Client: What surface of the target does this nanobody cover?

Consultant: A patch of strands, loops and a short helical stretch on a peptidase S24/S26A/S26B/S26C domain-containing protein from Rhizobiaceae, mixing hydrophobic and charged side chains. All structures here are predicted, and the binding outcomes are computed from them, not measured.

Client: The target sequence is: MCSIIETIPPENFLSPRFRVHPVMGDAMEPTFRGGRDYALLAPVTSYRGEGIYLVNIGAGVDLFRVCSAFDGKGGLRLSQENPRCETLSVSLEHFDDVVIAIVIADIRPRDERFLRQS

The starting nanobody is: EVQLLESGGGLVQPGGSLRLSCAASGFTLSDYAMSWVRQAPGKGPEWVSGIGRSGDITYYADSVKGRFTISRDNSKNTLYLQMNSLRAEDTAVYYCARIRKFSYDPDGFIDYRGQGTLVTVSS

The predicted pose of the binder on its target:
């Protein structure tokens, strides 16, 4: 008996729960092209597994790839996609205190003309 | 409606201390990271300090690190800034600010701020 794979209803991608976030700078290259690519964000208040997150860093916000540090304490490793950027390790408690959103999809415009009209 | 009401400002001598409070209403404070921003006469806004939702993680501008302490009491819906060893350069209107949960905003990450409370440090 074959499983039936259910697609995500297309209207769920347009939920008012989500926000489109422009990715600026080169810190997330090559995953996001700075100034041209966007991230679809869903709000979270805790670590939800490996992914790319929007995080409060004090004077502003930034995107990080986040995964387990494998330190036996539930710690997390935060990095940016550009290999010249340093990595950080934080506790799970720290991360849950400052996390804002998780990236649930990449948006890579193909024809920006249709996005620039008001 | 979202409101942030700062209090505790006043005139103080150099080296003195003040404690600012920010009473939040119209939203649950524990859902948001918060910050303090100040604006000196004739100058643009300057970020001073930030705090995570639970209060465990705090951030400070270099100019105030070691002298100011941000804290929050989520059960009272109130944010605080303890200011010690005050200097003339700390003279400014201090604003409590709520960090936007998320959204596109090229001008910043703050969605609401209060009316401010004036702190004057002079001999």

Numbering runs sequentially along each chain, with no antibody scheme. What does Arg53Thr do in the binder's CDR2?

Consultant: Predicted affinity falls. A long, positive side chain becomes short and neutral, but neither version docks reliably, so contacts cannot explain the loss. The start remains the working design.

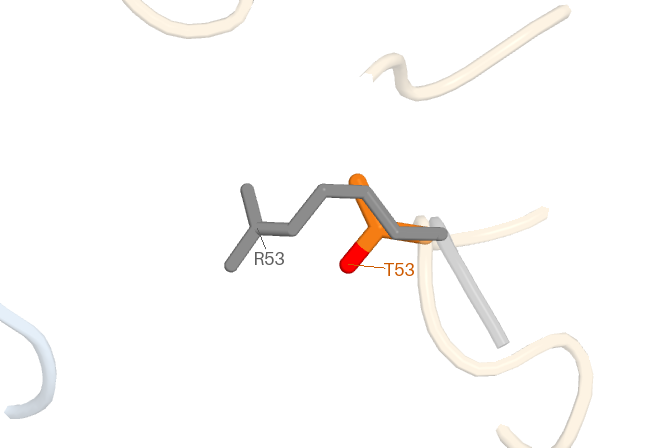
Arg53Thr, with the old binder laid onto the new pose, shows the old side chain gray and the new orange; target residues, blue in other close-ups, are too distant to draw. Throughout, dashed lines are the polar contacts of just the one model drawn; a bond that most other predictions lack is treated as absent in the text.

Client: And Arg53Lys, which keeps the charge?

Consultant: Predicted affinity falls here too, again without a dependable pose. Positive charge alone seems not to replace arginine, which stays.

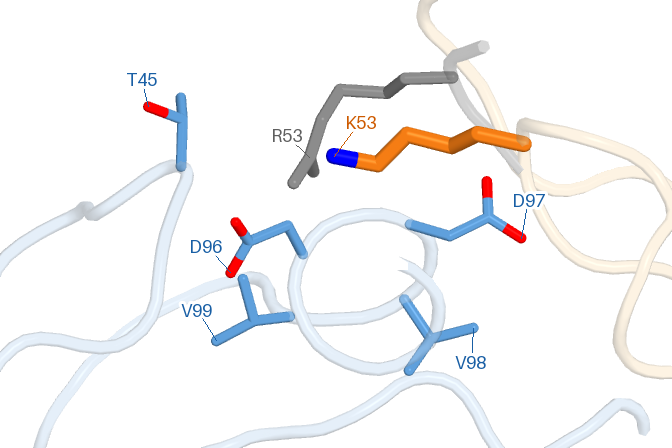
Arg53Lys, with target Thr45 and Asp96 through Val99.

Client: What about Ala33Ile in CDR1?

Consultant: Predicted affinity rises sharply. The binder now takes a well-defined pose, with Ile33 against target Asn56 and Val98. The larger hydrophobic side chain probably fills space that alanine cannot. This becomes the working design.

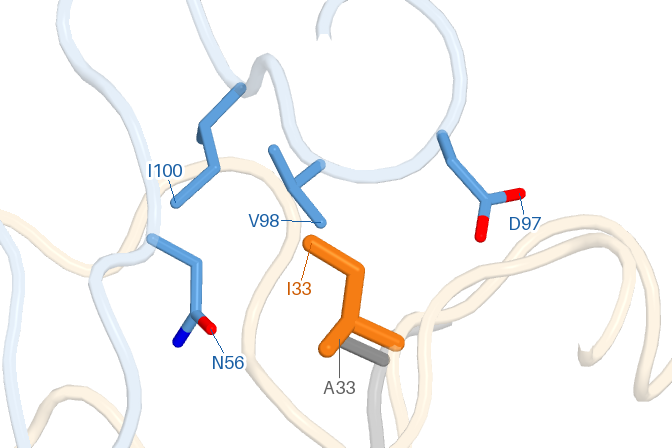
Ala33Ile, with target Asn56, Asp97, Val98 and Ile100.

Client: Suppose a design pairs Tyr59Asn in CDR2 with Phe109Lys in CDR3.

Consultant: There is a large fall in predicted affinity. In the working design, Tyr59 hydrogen-bonds to the backbone of target Asn56 and lies against Ile57, Gly58 and Val98, while Phe109 rests on target Ala59 and Gly60. With both rings replaced by polar side chains, the pose becomes uncertain. Either edit could be responsible.

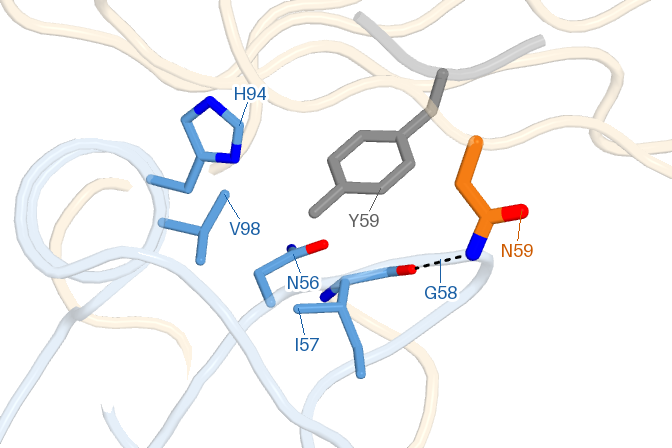
Tyr59Asn, with target Asn56, Ile57, Gly58 and Val98.

Client: How do Gly52Lys and Arg53Lys fare together in CDR2?

Consultant: Predicted affinity falls steeply, and no reliable pose remains. Gly52 only grazes target Asp97 and Val98, but Arg53 leans on target Thr45 and hydrogen-bonds with Asp96, Asp97 and Val99. Lysine at 52 may crowd this close approach, though the design does not separate the edits.

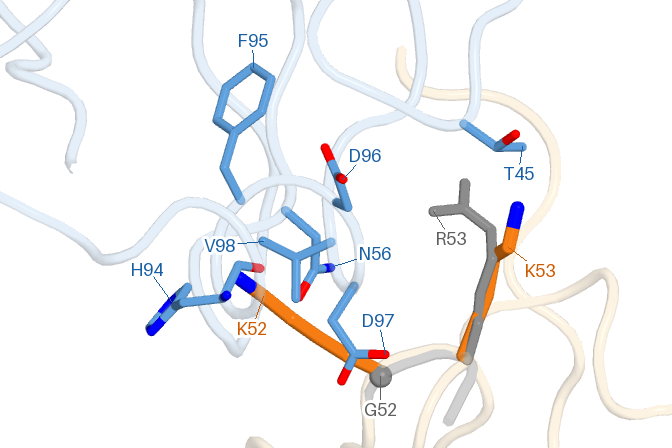
Gly52Lys and Arg53Lys laid onto the earlier pose, with target Thr45, Asp96, Asp97 and Val98.

Client: And Gly52Tyr with Phe109Ser?

Consultant: Again predicted affinity falls a long way, with no settled docking. A bulky ring goes where glycine sits beside the target helix, and the ring touching target Ala59 and Gly60 is removed. Crowding, lost packing or both could explain it.

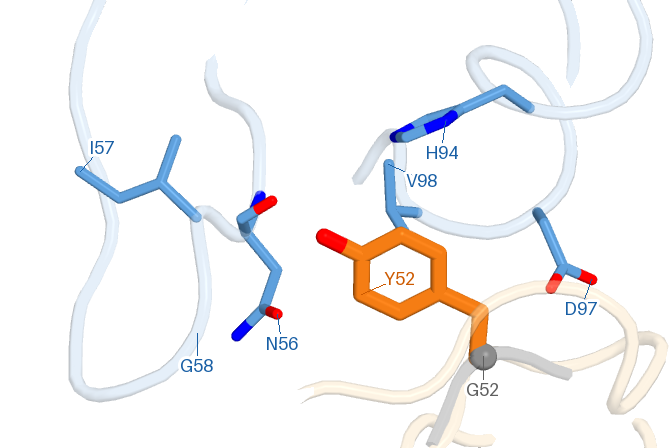
Gly52Tyr laid onto the earlier pose, with target Asn56, His94, Asp97 and Val98.

Client: What happens with Phe102Gln in CDR3?

Consultant: Predicted affinity holds about level. Phenylalanine touches target Arg19 and Pro43, while glutamine keeps only Arg19, so that proline contact appears to add little. The working design keeps Phe102.

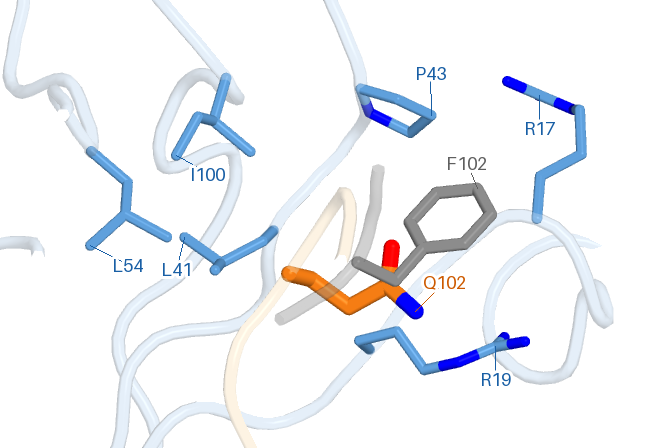
Phe102Gln, with target Arg17, Arg19, Leu41 and Pro43.

Client: How about Tyr59Arg plus Phe102Trp?

Consultant: Predicted affinity falls heavily, and the binder's placement becomes unclear. A flexible, charged side chain replaces the ring lying on target Ile57, Gly58 and Val98, and a larger ring replaces the one beside target Arg19 and Pro43. Losing tyrosine is a plausible cause, but tolerance of glutamine at 102 does not show that tryptophan fits.

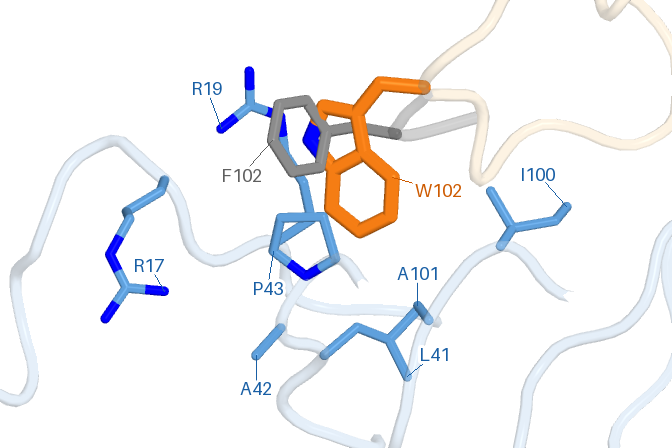
Phe102Trp, with target Arg19, Leu41, Pro43 and Ile100.

Client: What does Gly52Ser do by itself?

Consultant: It makes predicted affinity fall. Serine gains packing and a hydrogen bond with target Asp97, but the pose shifts. Binder Ile57 loses its backbone hydrogen bond to Asp97 and its contact with Val98, and Tyr59 loses its bond to target Asn56. Even a small side chain here seems to cost the neighbours more than it contributes.

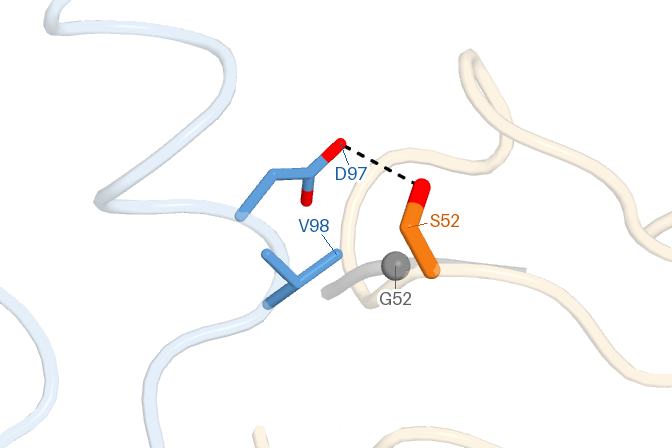
Gly52Ser, with target Asp97 and Val98.

Client: And Arg53Lys alone, now that Ile33 is present?

Consultant: Predicted affinity falls. Lysine keeps the hydrogen bonds with target Asp96, Asp97 and Val99, but lies against Asp97 instead of Thr45. Binder framework residue Trp47 gains a bond to the backbone of target Gly58, without making up the difference. Arginine's flat, longer-reaching end may suit the surface at Thr45 better.

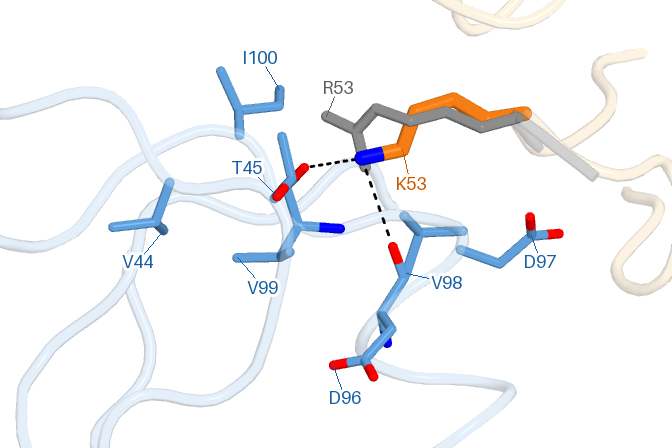
Arg53Lys, with target Thr45, Asp96, Asp97 and Val99.

Client: What comes of Asp56Tyr with Tyr59Trp, both in CDR2?

Consultant: Predicted affinity is about unchanged, so neither is kept. Asp56 hardly meets target Asp97, whereas Tyr56 contacts Glu93 and Asp97 and bonds to the latter through its backbone. Trp59 covers much the same surface as tyrosine but lacks the hydrogen bond to target Asn56, and binder Ile57 loses packing against Asp97. Gains and losses may cancel.

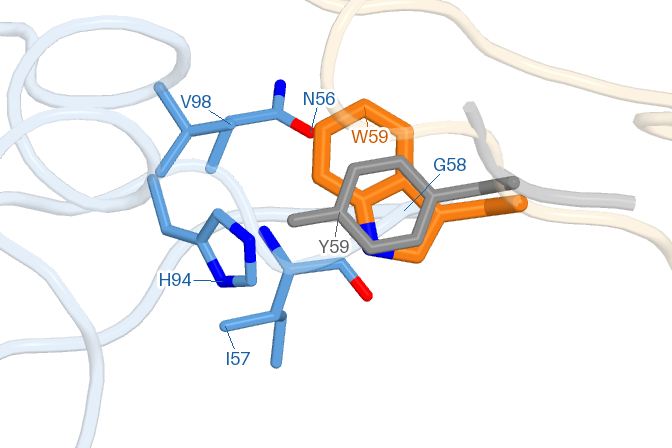
Tyr59Trp, with target Asn56, Ile57, Gly58 and Val98.

Client: What about Lys101Val in CDR3?

Consultant: It brings a large rise in predicted affinity. Lysine only brushes target Ile100; valine nestles against Arg19 and Pro43, and its backbone hydrogen-bonds to Arg19. Binder Ile99 now reaches target Ile100, and Phe109 reaches Arg19 and Leu54, although Phe102 leaves Pro43 and Arg53 loses a backbone bond to Asp97. A compact, neutral side chain probably suits this hydrophobic patch better than a positive charge near Arg19. Val101 joins Ile33 in the working design.

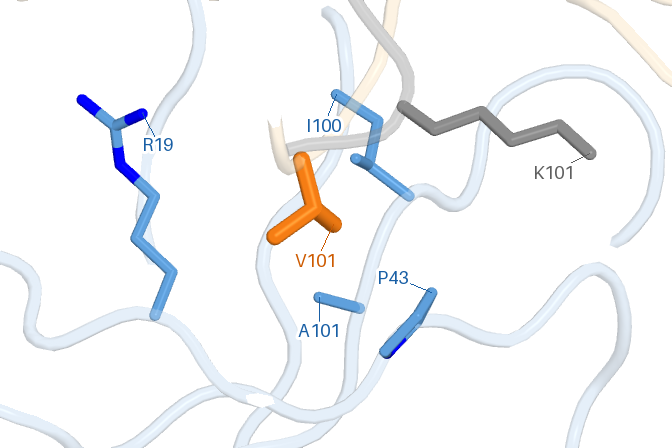
Lys101Val, with target Arg19, Pro43, Ile100 and Ala101.

Client: How does a design with Tyr59Phe and Phe109Leu compare?

Consultant: Its predicted affinity falls far below the working design's. Phe59 keeps the packing but has no hydroxyl to bond with target Asn56. Phe109 spans target Arg19, His21, Leu41, Leu54 and Val61, of which leucine retains only Val61. Both losses may matter, in unknown shares.

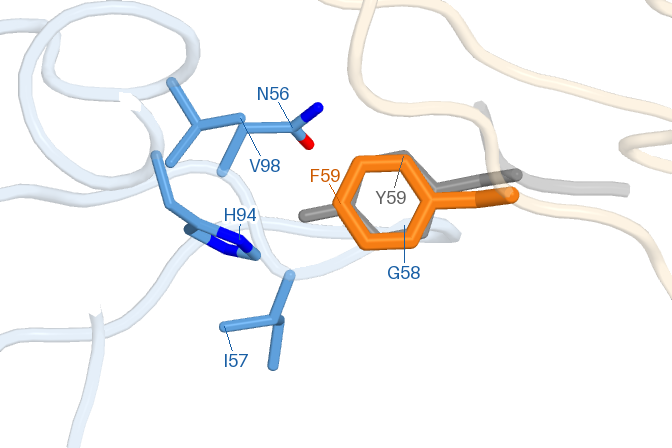
Tyr59Phe, with target Asn56, Ile57, Gly58 and Val98.

Client: And Asp56Gly?

Consultant: Predicted affinity scarcely moves. The backbones of Gly56 and Arg53 gain hydrogen bonds to target Asp97, while Val101 loses touch with target Pro43. The aspartate side chain seems to contribute little, but the working design retains it.

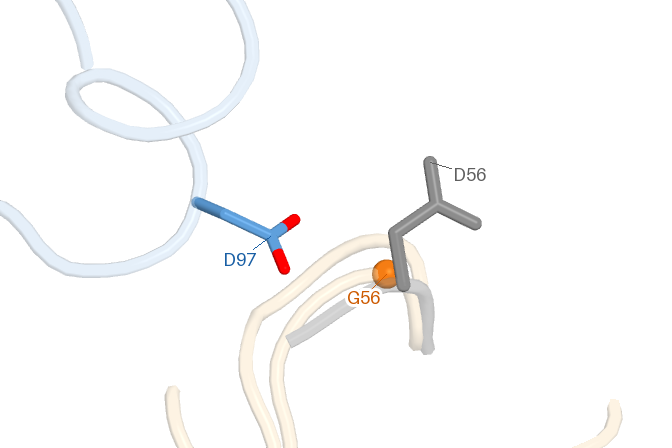
Asp56Gly, with target Asp97.

Client: What does Phe109Ile do alone?

Consultant: Predicted affinity falls. Isoleucine gives up the ring's broad contact and merely skims target Ala59. Elsewhere, Ile33 gains target Ile100 and Arg53 regains a bond to Asp97, but Val101 loses Pro43, and binder Arg100 comes near the similarly charged target Arg19. Hydrophobicity alone appears insufficient at 109; the ring's shape and reach probably matter.

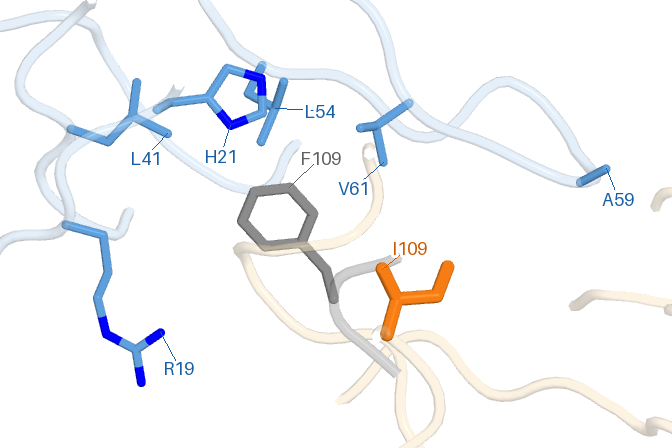
Phe109Ile, with target Arg19, His21, Leu41, Leu54, Ala59 and Val61.

Client: What about Arg100Ser with Ser103Gly in CDR3?

Consultant: Predicted affinity rises, and both edits enter the working design. Arg100 has no consistent target contact, and Ser100 lightly touches target Ile100. Where Ser103 only grazes target Arg19, Gly103 bonds to it through the backbone. Val101 also gains target Leu41 and Ala101. Less positive charge near Arg19, a more flexible loop or both may help; neither edit can be credited alone.

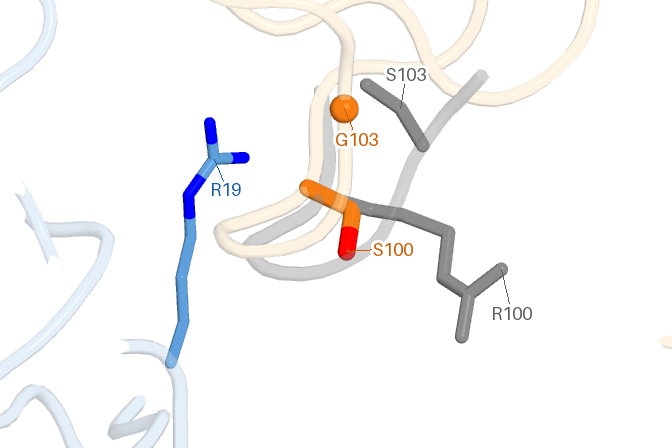
Arg100Ser and Ser103Gly, with target Arg19.

Client: Which design comes out best overall?

Consultant: The one carrying Ala33Ile, Arg100Ser, Lys101Val and Ser103Gly, with a confidently modelled interface and predicted affinity far above the start's. Its sequence is: EVQLLESGGGLVQPGGSLRLSCAASGFTLSDYIMSWVRQAPGKGPEWVSGIGRSGDITYYADSVKGRFTISRDNSKNTLYLQMNSLRAEDTAVYYCARISVFGYDPDGFIDYRGQGTLVTVSS

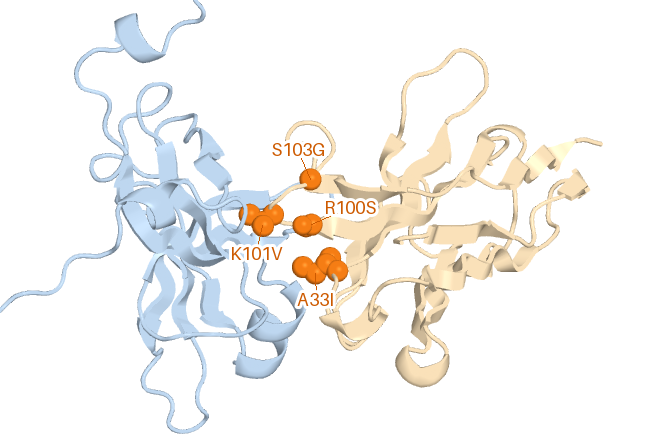
The whole final complex, target pale blue and binder pale orange, with side chains that differ from the start as orange spheres.

Client: So what does this target want from a binder?

Consultant: Around target Asn56 and the helix bearing Asp97 and Val98, the predictions favor hydrophobic isoleucine at binder position 33, glycine at 52 for a close approach, and arginine at 53 for packing and hydrogen bonds. At 59 they favor tyrosine, with tryptophan possibly tolerated, though that evidence comes only from paired edits.

Around target Arg19 and its hydrophobic neighbours, they favor compact valine at 101, a phenylalanine ring at 109, and Ser100 together with Gly103. Positions 56 and 102 look more forgiving. The predictions argue against adding a side chain at 52, substituting lysine or threonine at 53, removing the ring at 109, and probably placing positive charge in CDR3 near target Arg19.